User: Which surface of the target does this minibinder cover? The target is the cell fate regulator YlbF from Eubacteriales.

Target: MAKIDAALDLCVELGKILSETEEFQKMKEAEANLLHGEEARALVEGLQALQMEIQKKKLAGLQLTEEDKKRMQETEAKALANPLVKASFEAHEKFQGVMSLVSTKIREGINSNSQQMPTDEEEEEDLN

Starting binder: SSSSGSSEELKAEVIMGFNLFFFLLRLQIQRAIADGDDEGLEELEEQMEQMQEERDEVIDWLDE

In silico complex, binder last:
Amino acid sequence: MAKIDAALDLCVELGKILSETEEFQKMKEAEANLLHGEEARALVEGLQALQMEIQKKKLAGLQLTEEDKKRMQETEAKALANPLVKASFEAHEKFQGVMSLVSTKIREGINSNSQQMPTDEEEEEDLN
Amino acid sequence: SSSSGSSEELKAEVIMGFNLFFFLLRLQIQRAIADGDDEGLEELEEQMEQMQEERDEVIDWLDE
């Protein structure tokens, strides 16, 4: 059995635990509430359309104008003023924070093997 | 240059834009899964990976 297979198995188990966290459950609940809110859903769809327009502009090699940035800010503010949209976005940000912590812990695990070989540290080979 | 907070504010605005984009993309992925749109799901997941790479590059650039 390859070490990568064991790591992938641990990732599945990690995913099961993550799906049981309050942060994930609240994110799922907020998304369900958003989908049942007709106005909130329309605001999100409007944001998605604007994001797609901006993405197509970037892929075409065009730069965002000041008008584009203003439209984005105004559209985002309007959508986030809706309590269901705001709740869903904030719950998503909280779960993103959980995933950031997970990534940090994985990096700590990788780095612990590097810390257990101090004779290599004099070269500073893990720089930039 | 002399505004000590401008680099931190720029980084925060860039991160917020990526977070909002990922939030919207996640909703689209959930829709594609519910609809059984395998082709759309594959395209959305590819877009997710591409944008995550761009976020990491931009953040590293801003931290230099």

Model: It covers a helical face where the target's hydrophobic Val44, Leu47 and Phe89 lie among the polar Gln48, Gln51, Glu76 and His92. The binder meets it mainly with its first helix. Every structure and outcome here is computed, with nothing measured in a lab.

User: What would you expect from Arg26→Gly with Gln30→Leu in the binder?

Model: Expect weaker binding. In the starting first helix, Arg26 rests against the target's His92 and Gln30 grazes its Glu31. The mutant cannot be placed reliably on the target. Glycine may destabilize the helix, but neither mutation is tested alone. The starting design stays.

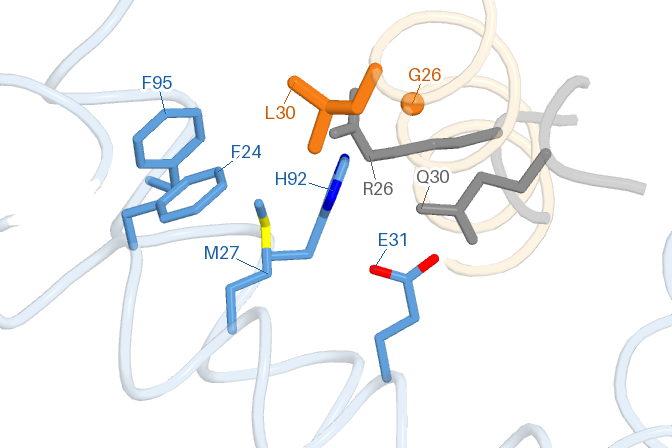
Arg26→Gly and Gln30→Leu near the target's Glu31 and His92, with old side chains gray, new ones orange and target residues blue. Each close-up shows one of several predicted models, with close polar atoms joined by dashes; some don't hold up in repeat predictions, and the text doesn't count them.

User: How would you classify Gln50→Leu?

Model: Neutral, by prediction. This second-helix position makes no lasting contact with the target as either glutamine or leucine, so the added hydrophobic surface probably has nothing to cover. The mutation is dropped.

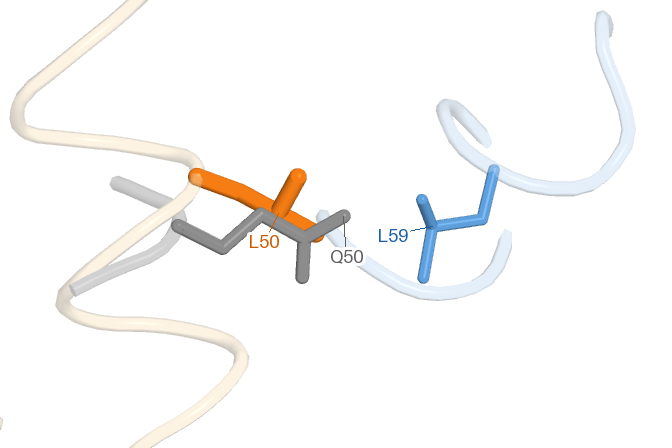
Gln50→Leu, shown with the target's Leu59.

User: Is Phe23→Ser tighter, looser or the same?

Model: Looser, as modelled. The binder's Phe23 ring sits against the target's Ser88, Phe89 and His92, and with serine there is no dependable arrangement of the complex. A small hydroxyl side chain probably cannot replace that aromatic packing, so phenylalanine stays.

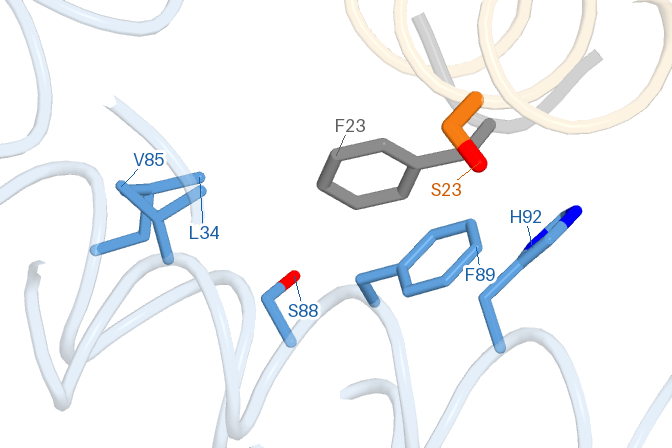
Phe23→Ser laid onto the earlier design's pose, beside the target's Ser88, Phe89 and His92.

User: What should I expect from Gly17→Ser with Asn19→Lys?

Model: Expect stronger binding, making this the best design so far. Gly17 has no stable partner, whereas Ser17 hydrogen-bonds to the target's Glu76 and makes a backbone hydrogen bond with its Gln51. Asn19 only brushes the target's Phe89 and Glu93, while Lys19 lies against both and forms a salt bridge with Glu93. Lysine's long stem and positive tip suit an aromatic ring beside an acid, though either mutation could supply the gain. Both carry forward.

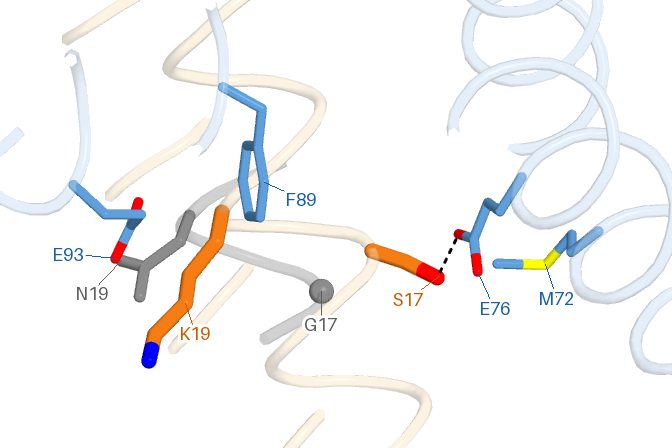
Asn19→Lys and Gly17→Ser with the target's Glu76, Phe89 and Glu93.

User: Does Glu13→Tyr with Met51→Thr enhance affinity, reduce it or neither?

Model: Predicted affinity is about the same, so neither is kept. Tyr13 trades glutamate's hydrogen bond to the target's Gln73 for one to its Glu76, and leans on both residues. In the second helix, Thr51 gives up methionine's contact with the target's Gln55. The binder's Ser17 also loses its backbone bond, so gains and losses may cancel.

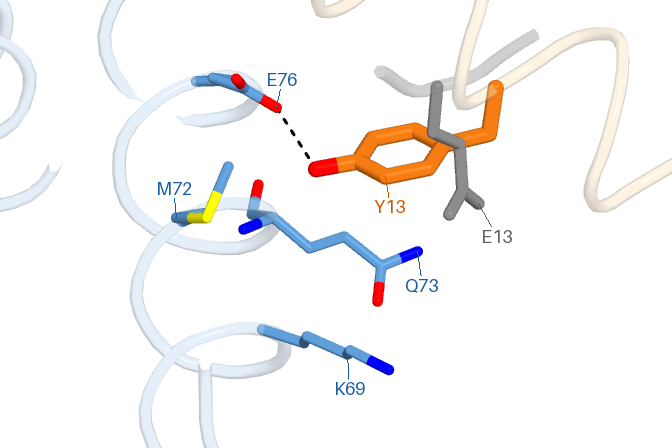
Glu13→Tyr with the target's Gln73 and Glu76.

User: What is the verdict on Leu10→Trp with Leu20→Lys?

Model: Looser binding is predicted, and both are dropped. Binder position 10 has no settled contact either way. Leu20 nestles against the target's Glu76, Leu80 and Phe89; lysine forms a salt bridge with Glu76 but loses Leu80. The binder shifts, its Arg31 pairing with the target's Glu45 while its Ser17 loses its hydrogen bonds. A charge probably fits poorly in this partly hydrophobic spot.

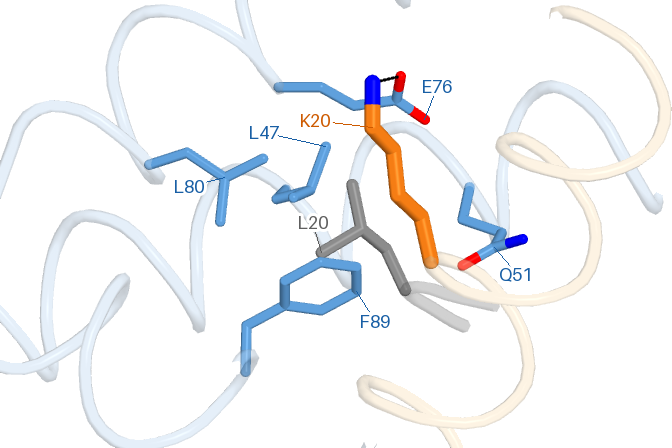
Leu20→Lys with the target's Glu76, Leu80 and Phe89.

User: What would Phe22→Asn do?

Model: Expect roughly unchanged binding. The binder's Phe22 skims the target's His92, and asparagine hydrogen-bonds to it. That may be offset elsewhere, as the binder's Ser17 loses its backbone bond and its Leu24 leaves the target's Val44. Phenylalanine is retained.

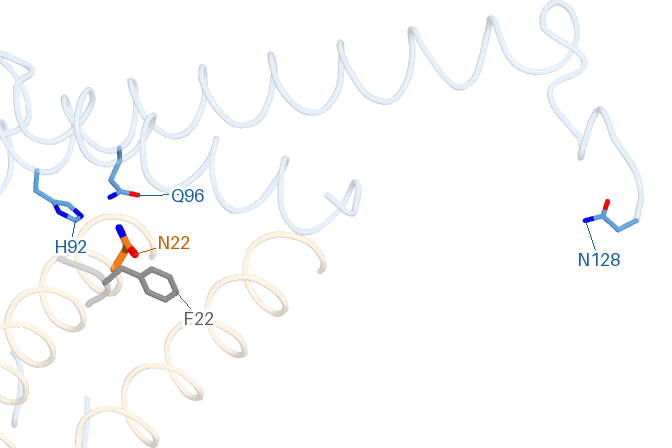
Phe22→Asn with the target's His92 and Gln96.

User: How does Ser17→Ala with Arg26→Asp classify?

Model: Neutral in the prediction, and not adopted. Ala17 loses serine's hydrogen bonds to the target's Gln51 and Glu76, while Asp26 still rests on its His92. The binder moves, and its Glu54 parts from the target's Lys58. This hints that the binder's Lys19 matters more than its Ser17, although paired mutations cannot settle that.

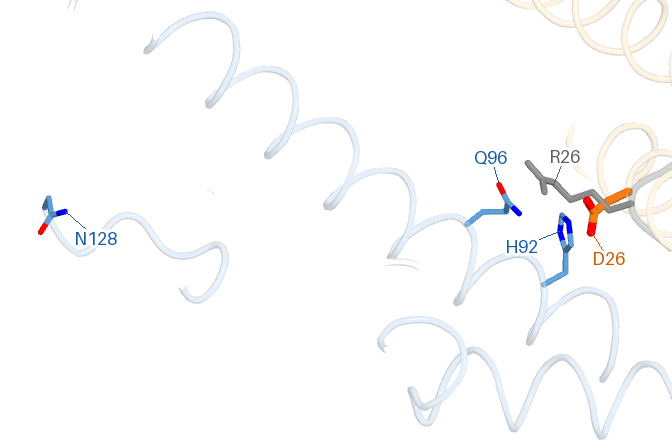
Arg26→Asp with the target's His92 and Gln96.

User: Tighter, looser or the same for Phe21→Asp with Leu24→Tyr?

Model: Much looser, as computed, so both are discarded. The binder's Phe21 covers the target's Gln51, and its Leu24 fits against the target's Val44, Leu47 and Gln48. The mutant has no trustworthy placement. Aspartate may bring charge into a covered area, or tyrosine may be too bulky.

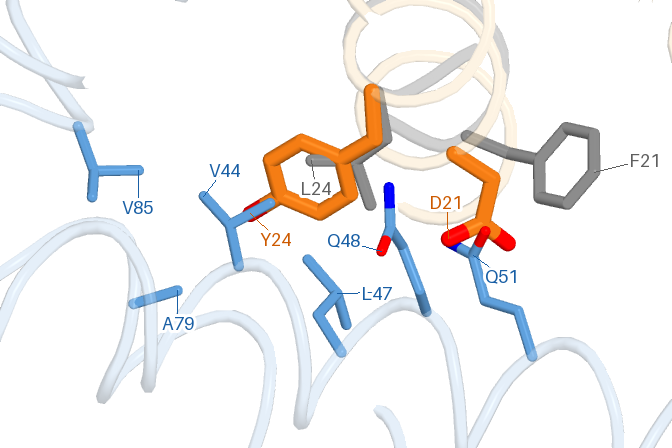
Leu24→Tyr and Phe21→Asp laid onto the earlier design's pose, with the target's Val44, Leu47, Gln48 and Gln51.

User: What would you expect from Leu24→Thr?

Model: Expect much stronger binding, and this becomes the best design so far. Threonine gives up the target's Val44, keeps its Leu47 and Gln48, and reaches its Gln51. It adds a hydrogen bond to Gln51 and a backbone one with Gln48, although the binder's Ser17 loses its own backbone bond. A methyl beside a hydroxyl seems to match this patch of leucine and glutamines better than a purely hydrophobic side chain does.

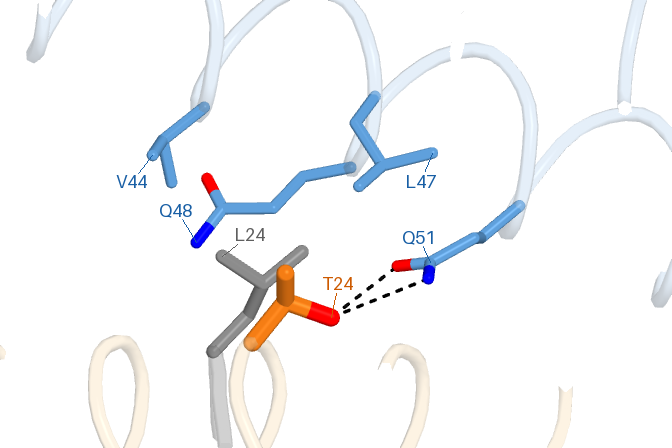
Leu24→Thr with the target's Val44, Leu47, Gln48 and Gln51.

User: How would you class Leu20→Val?

Model: Affinity-reducing, by prediction. Valine still meets the target's Glu76 and Phe89 but loses its Leu80, and the binder's Glu13 no longer bonds to the target's Gln73. Reach appears to matter here as well as hydrophobicity, so leucine stays.

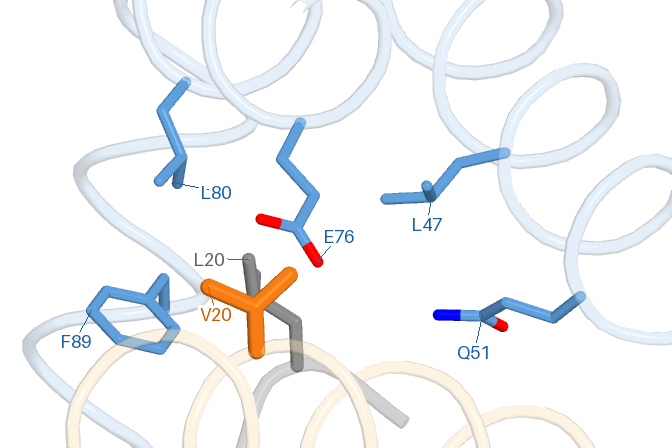
Leu20→Val with the target's Glu76, Leu80 and Phe89.

User: Your verdict on Met16→Leu with Met51→Val?

Model: Tighter, as modelled, and both join the best design so far. Leu16 keeps methionine's contact with the target's Phe89 and adds its Leu80. Position 51 only grazes the target's Gln55 before and after, but that glutamine gains packing from the binder's Phe21 and a hydrogen bond from its Glu54. Branched leucine may fill the hydrophobic patch better, though its share is not isolated.

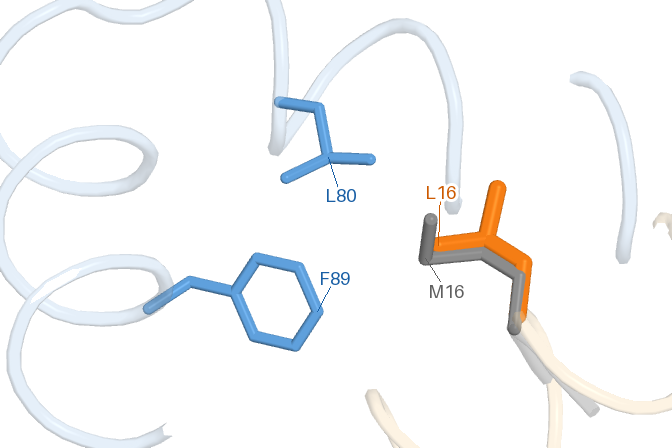
Met16→Leu with the target's Leu80 and Phe89.

User: What should Gln47→Met do?

Model: Expect little change in binding. On the binder's second helix, Gln47 hardly reaches the target's Met52, whereas methionine settles against its Met52 and Gln55. The binder's Arg26 loses a hydrogen bond to the target's His92, perhaps cancelling the benefit. The mutation is left out.

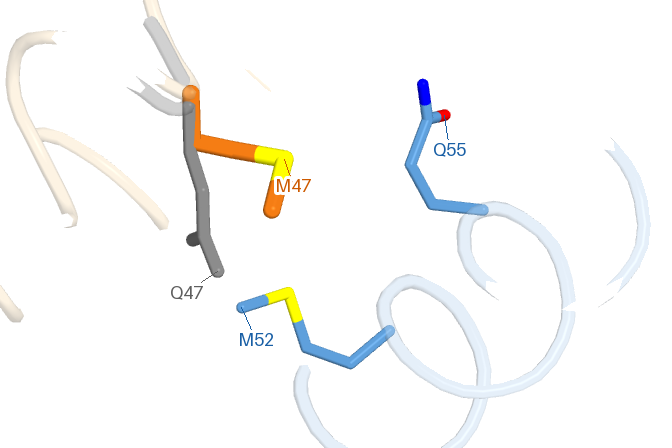
Gln47→Met with the target's Met52 and Gln55.

User: Is Phe23→His with Glu54→Trp enhancing, reducing or neutral?

Model: Strongly affinity-reducing in the prediction, so neither is kept. His23 retains the target's Ser88, Phe89 and His92 as neighbours and adds hydrogen bonds to the first two. Trp54 lies on the target's Met52 and Gln55, giving up the hydrogen bond to Gln55 and a salt bridge with its Lys58. The binder shifts, gaining contacts early in its first helix but losing some at Ser17, Lys19 and Phe21. The new bonds apparently cannot make up for what is lost.

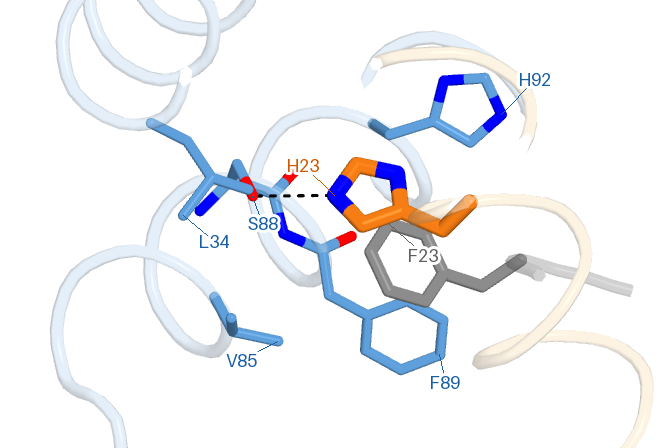
Phe23→His with the target's Ser88, Phe89 and His92.

User: Tighter, looser or the same with Phe21→Trp and Glu54→Lys?

Model: Looser, by prediction, and both are dropped. Trp21 covers the target's Gln51 and Gln55, as phenylalanine does. Lys54 loses glutamate's polar bonds and sits against the target's Lys58, while the binder's Arg26 loses its bond to the target's His92. Repulsion between the lysines is plausible, but the larger ring may also contribute.

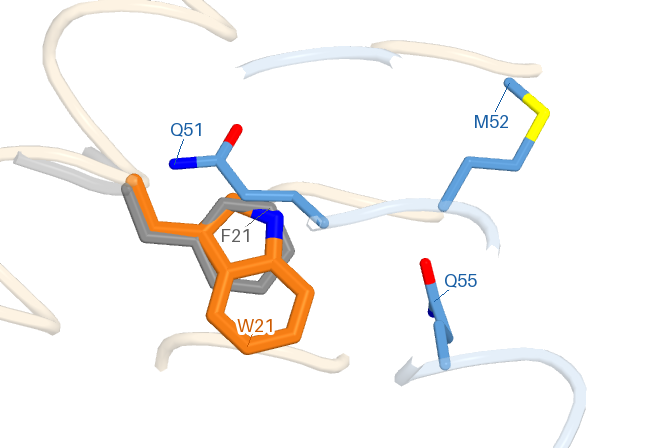
Phe21→Trp with the target's Gln51, Met52 and Gln55.

User: What would you expect from Phe23→Leu?

Model: Expect much weaker binding. Leucine touches the same target residues, Ser88, Phe89 and His92, yet packing is lost between the binder's Phe21 and the target's Gln55, and between the binder's Thr24 and the target's Gln51. The broad, nonpolar ring may seat the whole helix, and it stays.

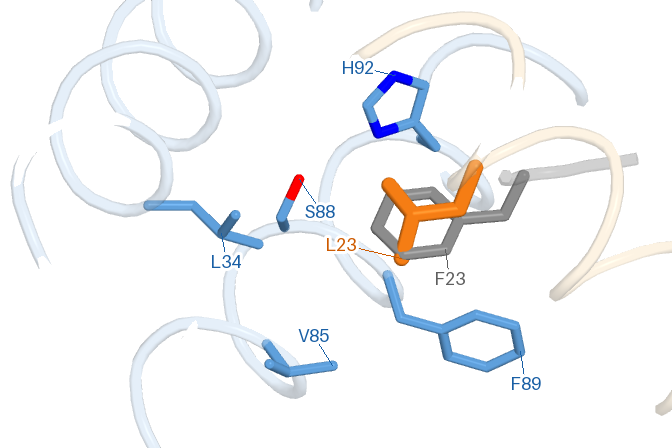
Phe23→Leu with the target's Val85, Ser88, Phe89 and His92.

User: How would you classify Leu25→Glu?

Model: Affinity-reducing, as computed, so it is rejected. Neither side chain holds a contact with the target, so direct contacts do not explain this. The effect may be indirect: the binder's Phe21 and Glu54 lose interactions with the target's Gln55, and its Arg26 loses the bond to the target's His92.

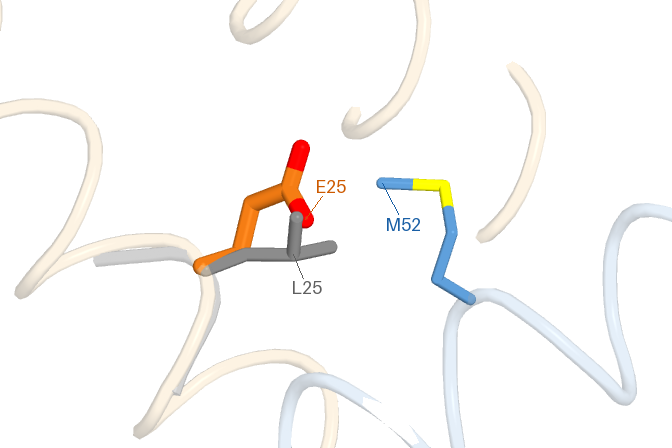
Leu25→Glu with the target's Met52.

User: What is the verdict on Phe23→Leu with Leu27→Phe?

Model: Much looser, as modelled, and neither carries forward. Leu23 keeps the ring's neighbours, while position 27 trades the target's Glu31 for its Leu34, Leu35, Arg41 and Val44. The binder's Gln28 and Gln30 gain hydrogen bonds, and its Phe21 leaves the target's Gln55. Phe23→Leu already does badly alone, and the extra contacts do not rescue it.

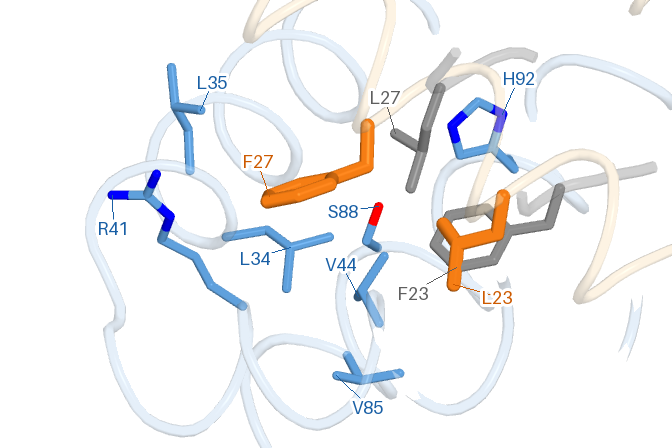
Phe23→Leu and Leu27→Phe with the target's Leu34, Arg41, Val44 and His92.

User: What should I expect from Leu20→Glu?

Model: Expect much weaker binding. Leucine lies against the target's Glu76, Leu80 and Phe89, whereas the mutant finds no convincing position on the target. Glutamate probably suffers both from burying a charge and from facing another acid. Leucine stays.

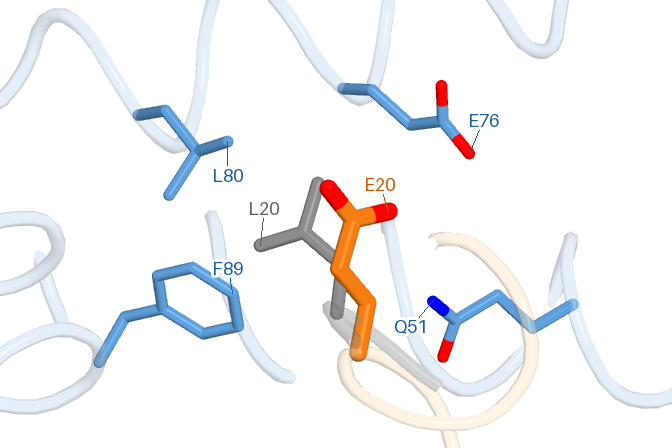
Leu20→Glu with the target's Glu76, Leu80 and Phe89.

User: Which design is best overall?

Model: The one carrying Met16→Leu, Gly17→Ser, Asn19→Lys, Leu24→Thr and Met51→Val. It is predicted to bind far better than the start, with a confidently modelled interface.

Final binder: SSSSGSSEELKAEVILSFKLFFFTLRLQIQRAIADGDDEGLEELEEQMEQVQEERDEVIDWLDE

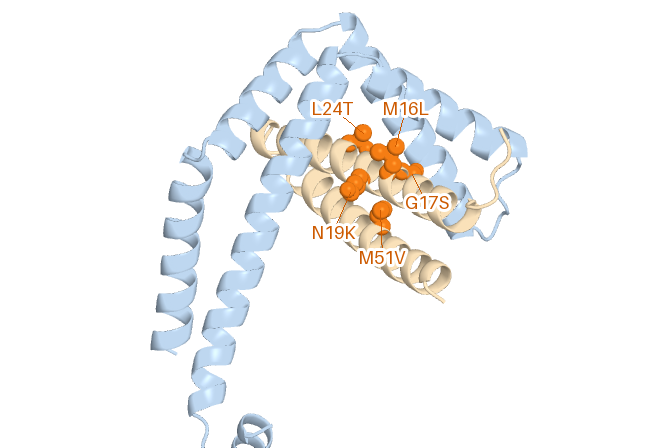
The whole final complex, with the target pale blue, the binder pale orange and side chains that differ from the start as orange spheres.

User: What does this target want from a binder?

Model: The predictions favor a helix that lays Leu16 and Leu20 over the target's Leu80 and Phe89, and sets Phe23 against the target's Ser88, Phe89 and His92. At binder position 24 they favor small, partly polar threonine, hydrogen-bonded to the target's Gln51.

Around that core, the favored design pairs its Lys19 with the target's Glu93 and its Glu54 with the target's Lys58. Its Ser17 bonds to the target's Glu76, and its Phe21 covers the target's Gln51 and Gln55. These preferences are less certain because they come from paired mutations.

On the binder, the predictions argue against charged or shorter side chains at position 20, replacing Phe23, and glutamate at position 25. Extra contacts from positions 22 and 47 bring no predicted gain, so the fit of the core appears to matter more than enlarging the interface.